Design of a minibinder against the lipoprotein carrier LolA

The site on LolA, a bacterial carrier of outer membrane lipoproteins, posed a problem of mixed chemistry. Strands, loops and a short helical stretch formed a broad surface of aliphatic and aromatic side chains, bordered by polar and largely acidic groups. A binder had to cover the greasy part while offering partners to the charges and hydrogen-bonding groups around it. All structures and changes in binding described here were predicted by computation, and none was observed in an experiment.

Target sequence: MIFLITLVFVSSNPQVSIEHLKNKDFQVDFTERISYENSNIVDTFSGTLIRTDKTIEMQVEYPDKTVYRLKGDTLWTYSPESGDSSCDVIPGVYKWLDFSYILNDSVFKVILDYQNSLITILPRDTLSQFKEAHLILRDSLVKELEIKLEDRSIYFEFSNWRFL

Starting binder, 71 residues: MRDFKEEFQRALRKMRREVRKNPDNPAFKKAFRRFEHFADLLLIFTPPKDRDEAYEFLLRRLERLARKYAR

At the start, the binder's second helix laid Phe38, Leu41, Leu42 and Ile44 against the nonpolar surface, and Phe45, in the following loop, reached target Ile102, Phe108, Phe130 and Ile147. The third helix paired basic side chains with target Asp84 and Asp88. Each step applied one or two binder edits to the parent sequence, meaning the best design up to that point, and was judged against it.

The first step, Lys14→Arg, left predicted binding essentially unchanged. This position in the binder's first helix had no steady contact with LolA as either residue, and the edit preserved its charge. The parent sequence was retained.

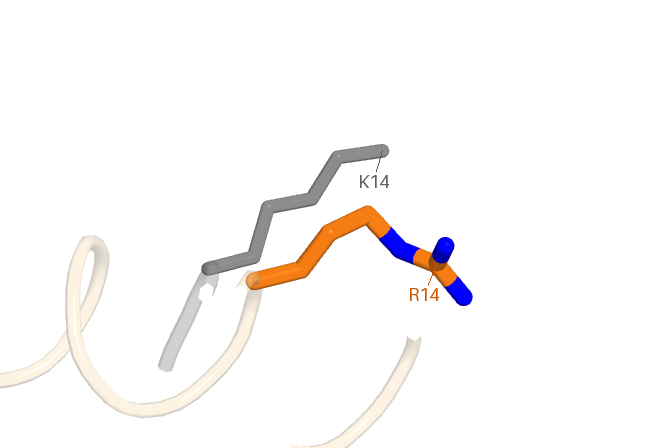
Lys14→Arg, with no target residue near enough to be drawn; in the close-ups the old side chain is gray, the new one orange and the target's residues blue. Here and below, any dashes link polar atoms that lie close in one sampled model; the text counts only contacts that most of the models share.

With Ile44→Phe + Tyr55→Thr, the modelled interaction got weaker. Ile44 had rested on target Phe130 and Leu149, whereas the phenyl ring lay against Ile102, Phe130, Ala133 and Ile147. The neighbouring binder Phe45 lost its packing on target Phe108 and its backbone hydrogen bond to Tyr101, suggesting that the two rings competed for one space. In the third helix, the shorter Thr55 lacked the tyrosine's hydrogen bond to target Gln129. Either change could have been costly, and neither was kept.

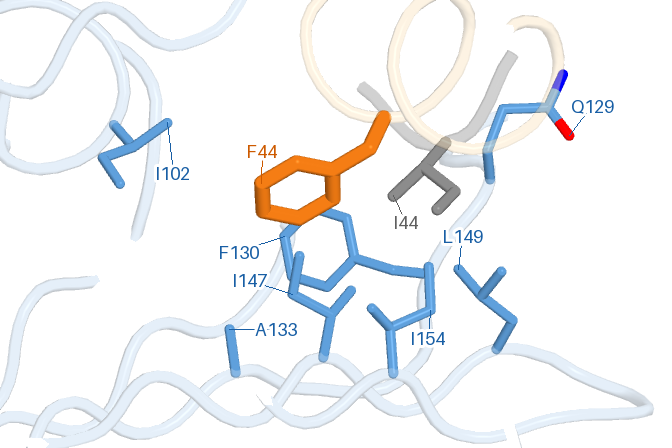
Ile44→Phe, shown with target Ile102, Phe130, Ala133, Ile147 and Leu149.

Phe45→Leu + Lys68→Phe was predicted to bind far worse. The complex could no longer be placed with confidence, so only the old contacts offered clues. The edits removed an aromatic ring from a cluster of hydrophobic target residues and the charge that had paired with target Asp84. The damage could not be divided between them, and both were discarded.

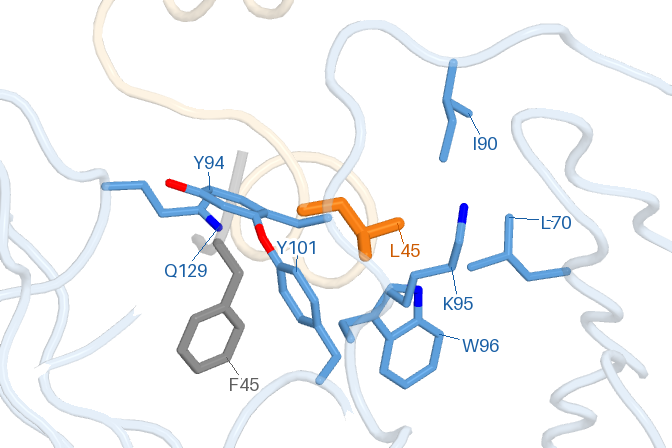
Phe45→Leu, shown with target Tyr94, Lys95, Trp96 and Tyr101.

For Lys68→Arg, the predicted effect was neutral. Arginine formed the same salt bridge from the third helix to target Asp84, so either basic side chain appeared to serve. Lysine stayed.

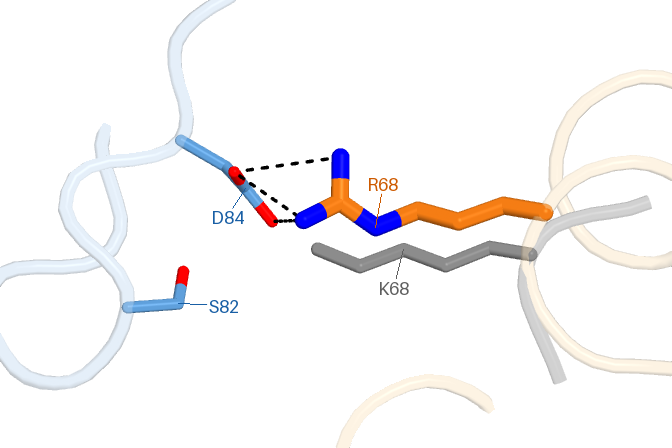
Lys68→Arg, shown with target Ser82 and Asp84.

The design carrying Arg34→His + Phe57→Val was inferior by the score. Binder Arg34, in the second helix, had lain against target Asp64 and Thr66. Histidine kept both, reached Val60 and added hydrogen bonds to Asp64, Thr66 and Tyr68, while Val57 in the third helix met the same Asp88 and Ile90 as the phenylalanine. These contacts did not explain the decline, although giving up a positive charge near an acid, or the area of a ring, may have mattered. The pair was dropped.

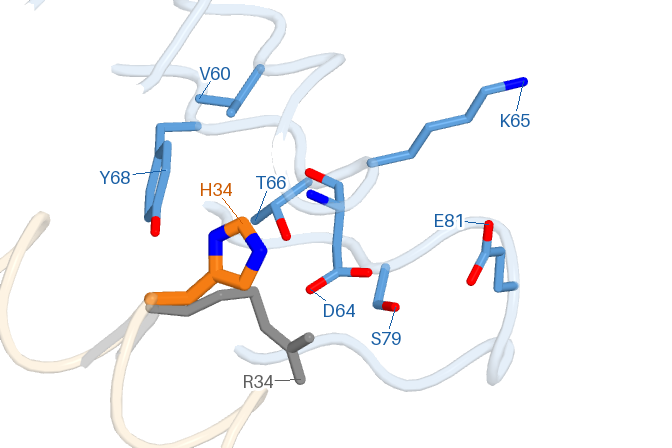
Arg34→His, shown with target Val60, Asp64, Thr66 and Tyr68.

Phe38→Tyr + Ile44→Met was predicted to impair binding. Tyrosine sat on target Tyr68 and Leu75 just as phenylalanine had, with no new hydrogen bond to the target for its hydroxyl. Methionine traded Phe130 and Leu149 for Ile147. An unpaired polar group and a more flexible chain were both plausible costs on this nonpolar surface, and the parent sequence stood.

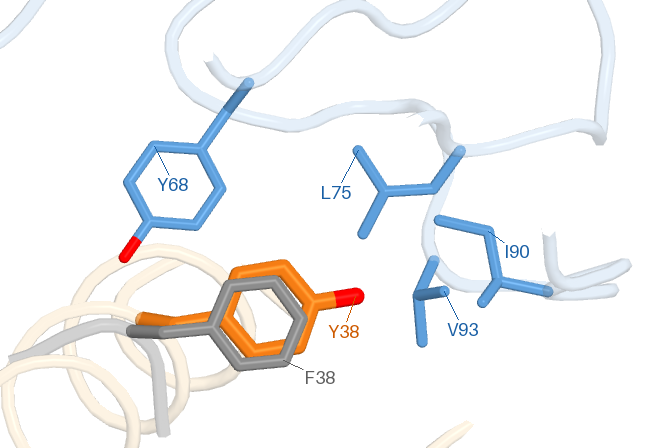
Phe38→Tyr, shown with target Tyr68, Leu75, Ile90 and Val93.

Leu42→Val made no appreciable difference to the modelled interaction. Near the end of the second helix, the side chain switched from target Val93 to the adjacent Tyr94, so one hydrophobic contact apparently stood in for another. Leucine was retained.

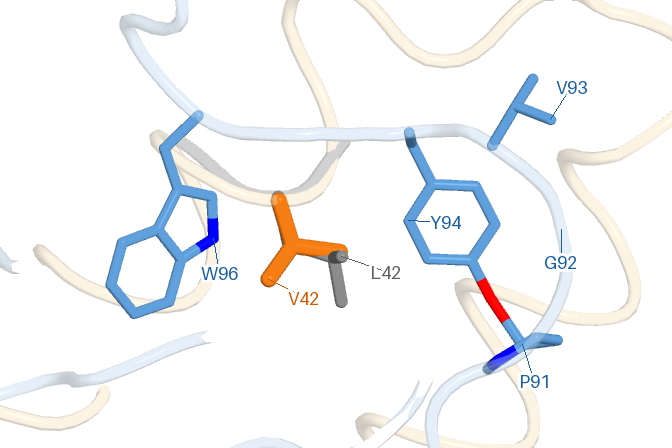
Leu42→Val, shown with target Pro91, Val93, Tyr94 and Trp96.

Arg51→Glu was predicted to improve binding. Early in the third helix, the arginine had hydrogen-bonded to the backbone of target Leu127 and leaned on Ser128. Glutamate bonded to Gln129 instead. Elsewhere, binder Ile44 gained target Ile154 and binder Pro48 gained Ser128, while binder Lys30 lost its salt bridge to Asp64. Since the glutamate formed no salt bridge with the target, the benefit may have come from a better seating against this polar loop. This design became the parent sequence.

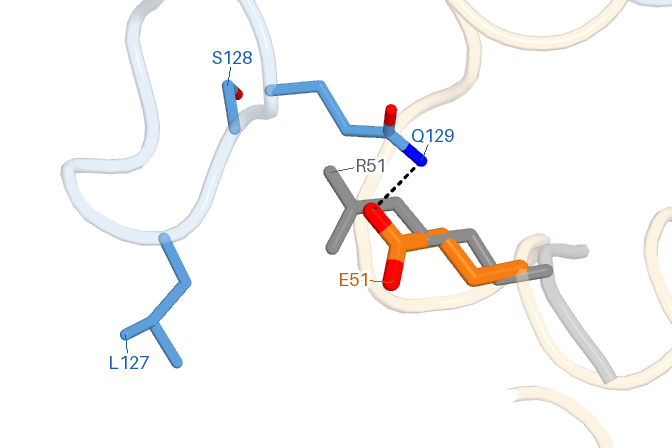
Arg51→Glu, shown with target Leu127, Ser128 and Gln129.

After Phe38→Trp + Phe45→Pro, the modelled interaction was much weaker. Tryptophan kept target Tyr68 and Leu75 and extended to Ile90. Binder Phe45 had been surrounded by target Trp96, Ile102, Phe108, Phe130, Ala133 and Ile147, but proline touched only Trp96 and lost the backbone hydrogen bond to Tyr101. Emptying that pocket was the likelier cause, although the bulk of the tryptophan could have contributed. Both edits were rejected.

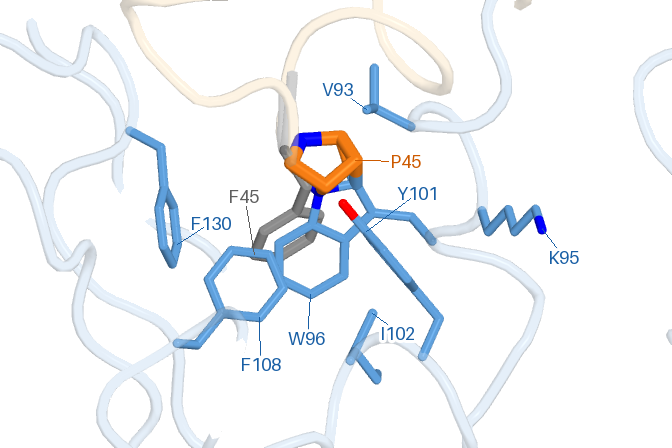
Phe45→Pro, shown with target Trp96, Tyr101, Ile102, Phe108 and Phe130.

The predicted effect of Glu36→Lys + Thr46→Val was positive. Binder Glu36, in the second helix, had lacked a steady partner, and lysine hydrogen-bonded to target Tyr36. In the loop, Thr46 had only grazed target Val93, whereas Val46 bonded to Ser128 through its backbone, which suggested a shift in the loop's position. Binder Asp40 gained hydrogen bonds to target Tyr36 and Arg152, and binder Lys5 paired with Glu150, although binder Phe45 lost Ile147 and its bond to Tyr101. The two edits were carried forward together, their separate contributions unknown.

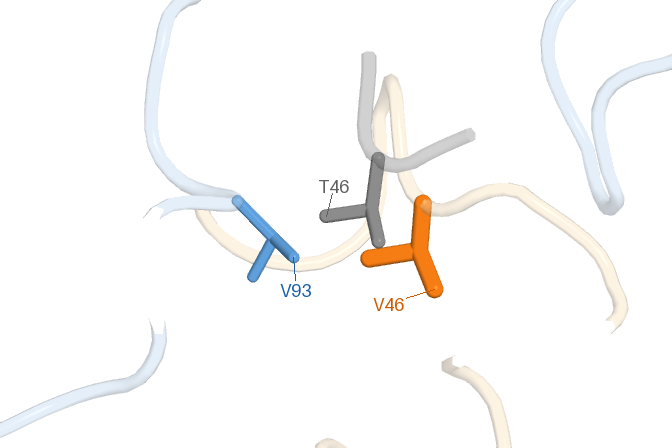
Thr46→Val, shown with target Val93.

Ile44→Leu + Glu53→Gln had a negative predicted effect. Leucine met the same target Ile147, Leu149 and Ile154 as isoleucine, while Gln53 in the third helix scarcely reached the Pro91 on which glutamate had rested. Binder Asp40 lost its backbone hydrogen bond to target Arg152, and binder Val46 its backbone-to-backbone bond with Ser128. Even these conservative edits seemed to disturb the surrounding fit, and they were set aside.

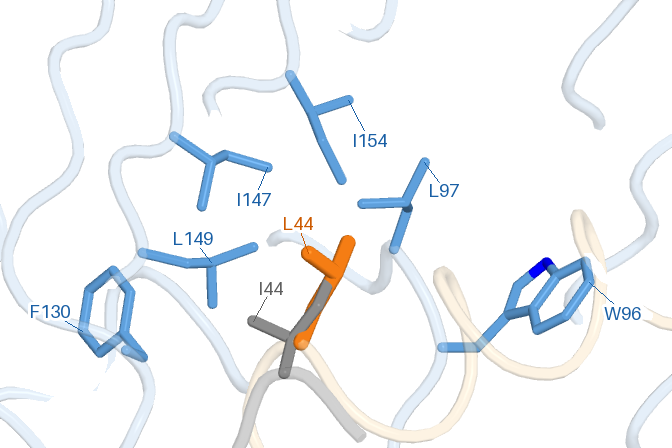
Ile44→Leu, shown with target Phe130, Ile147, Leu149 and Ile154.

His37→Phe + Glu51→Gln was much inferior by the score. Binder His37, in the second helix, had hydrogen-bonded to target Glu32 while packing on target Phe45 and Met58. Phenylalanine spread further, to Val60 and Tyr68, but lay against the carboxylate with no way to bond to it. Glu51 had by then only brushed target Ser128, and glutamine bonded to the Leu127 backbone as the original arginine had. Binder Asp40 also lost hydrogen bonds to Tyr36 and Arg152. Depriving Glu32 of its partner was a plausible cost, though not an isolated one, and neither edit was kept.

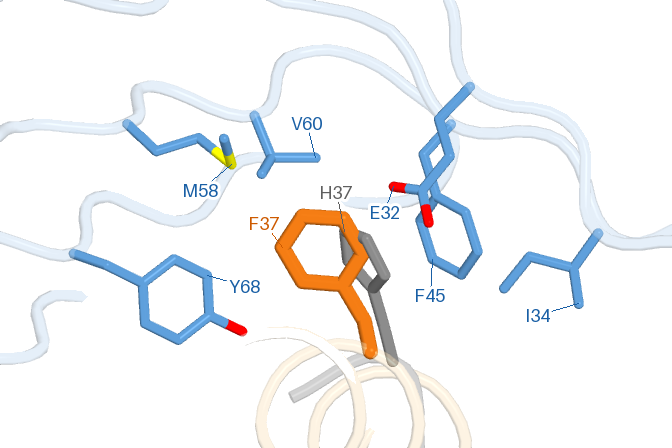
His37→Phe, shown with target Glu32, Phe45, Met58, Val60 and Tyr68.

Leu42→Val, applied this time to the current parent sequence, was predicted to bind far worse. Leucine now packed on target Tyr94, and valine made only glancing contact with Val93, Tyr94 and Trp96. Binder Asp40 lost hydrogen bonds to Tyr36 and Arg152, and binder Leu41 lost Ile154. The same edit had been neutral earlier, so the intervening edits had probably seated the helix in a way that required leucine's longer reach. Leucine again stayed.

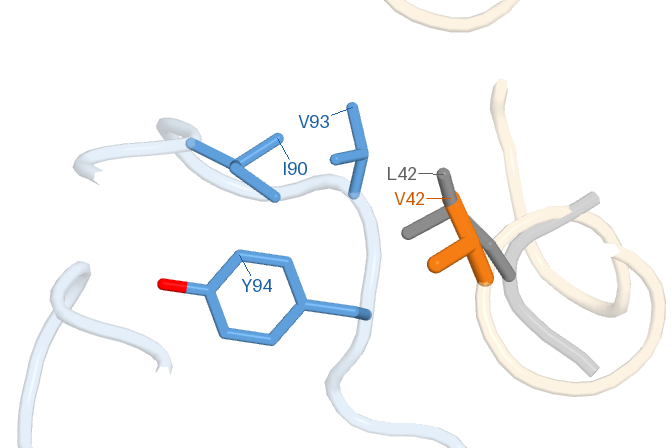
Leu42→Val, shown with target Ile90, Val93 and Tyr94.

Leu41→Tyr + Phe45→Ile was predicted to impair binding severely. Binder Leu41 had sat among target Met58, Trp96 and Ile154. Tyrosine kept Trp96, reached Leu97 and Phe156 and hydrogen-bonded to Glu32, but left Met58 and Ile154. Ile45 held on to Trp96, Tyr101 and Phe108 while losing Ile102 and Phe130, so it apparently filled the pocket less fully than the ring. With both positions altered, neither could take the blame alone, and the pair was discarded.

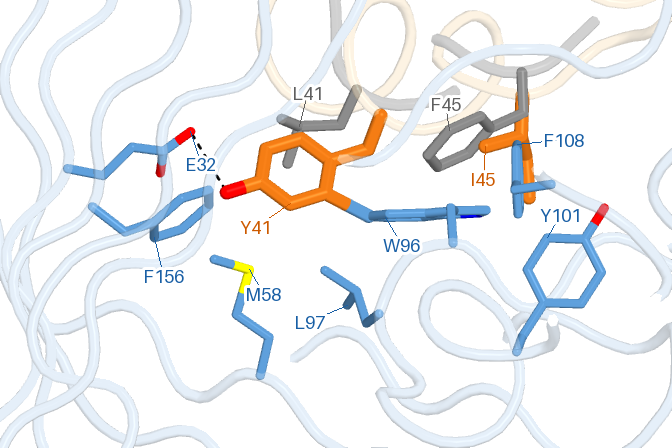
Leu41→Tyr + Phe45→Ile, shown with target Glu32, Met58, Trp96, Leu97, Tyr101, Phe108 and Phe156.

Asp40→Trp + Asp50→Met weakened the modelled interaction. Tryptophan, in the second helix, still bonded to target Tyr36 and lay on Arg152, and it removed a negative charge close to target Asp43. However, it gave up the salt bridge and backbone hydrogen bond to Arg152. Met50, in the third helix, added target Pro91 to the existing Val93 contact. The lost ion pair may have outweighed these gains, and both aspartates were retained.

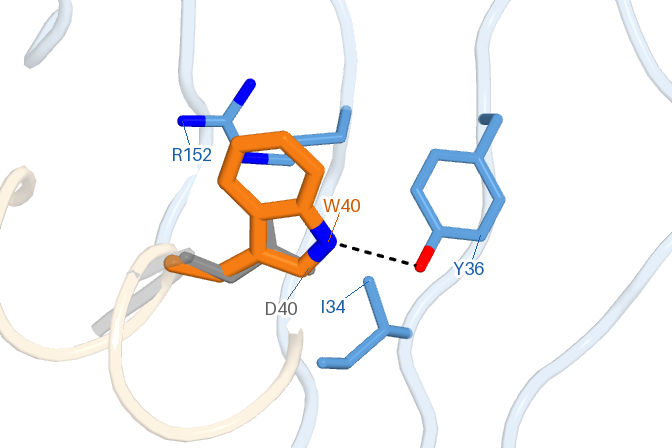
Asp40→Trp, shown with target Ile34, Tyr36 and Arg152.

With Phe38→Leu + Pro47→Lys, the design was predicted to bind better. Leucine kept target Tyr68 and Leu75 and added Trp96. Pro47 had only skimmed target Leu127 and Ser128, whereas Lys47 made a backbone hydrogen bond to Ser128. Binder Leu42 also gained Trp96, binder Phe45 gained Leu97, and binder Glu51 bonded to Ser128, though a few contacts, including binder Lys5 with Glu150, were lost. A smaller side chain at 38 may have let the helix settle, and removing proline may have freed the loop. Both edits were kept, without evidence of which mattered more.

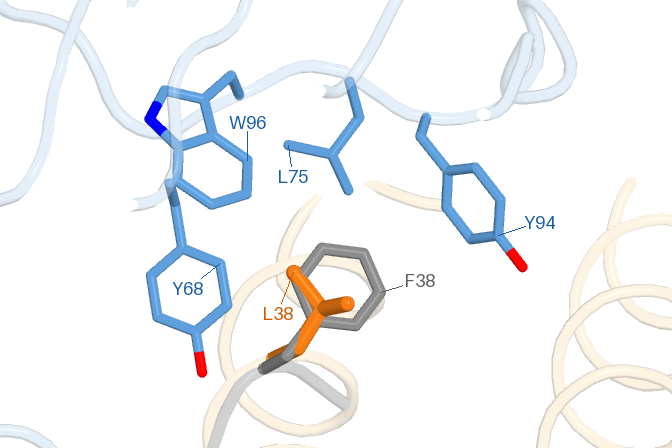
Phe38→Leu, shown with target Tyr68, Leu75, Tyr94 and Trp96.

That design was the best overall, combining Glu36→Lys + Phe38→Leu + Thr46→Val + Pro47→Lys + Arg51→Glu. It was predicted to bind far better than the starting binder, and its interface was modelled with confidence.

Final binder: MRDFKEEFQRALRKMRREVRKNPDNPAFKKAFRRFKHLADLLLIFVKPKDEDEAYEFLLRRLERLARKYAR

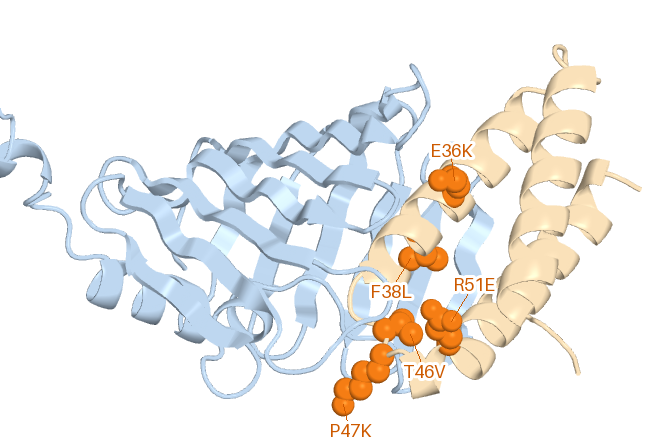
The whole final complex, with the target pale blue, the binder pale orange and the side chains that differ from the start as orange spheres.

The predictions favored a hydrophobic core of closely specified shape. Binder Phe45 lay among target Leu97, Tyr101, Ile102, Phe108 and Phe130, and every design that replaced it fared far worse, though always with a second edit. Around it, the favored binder residues were aliphatic: Leu38 on target Tyr68, Leu75 and Trp96, Leu41 on Met58, Leu42 on Tyr94 and Trp96, and Ile44 on Ile147, Leu149 and Ile154.

At the border, the predictions favored matched polar groups: binder His37 for target Glu32, binder Asp40 for Arg152, and binder Lys36 for target Tyr36. Target Ser128 was best met by the backbone of binder residues 46 and 47 and by glutamate at 51, the only retained edit whose benefit was isolated. Basic binder residues at 61, 64 and 68 answered target Asp88 and Asp84, with lysine and arginine interchangeable at 68. The changes to avoid, mostly inferred from paired edits, were larger rings at binder positions 38, 41 and 44, nonpolar replacements at 37 and 40, and a shorter side chain at 42 once the neighbouring residues had changed.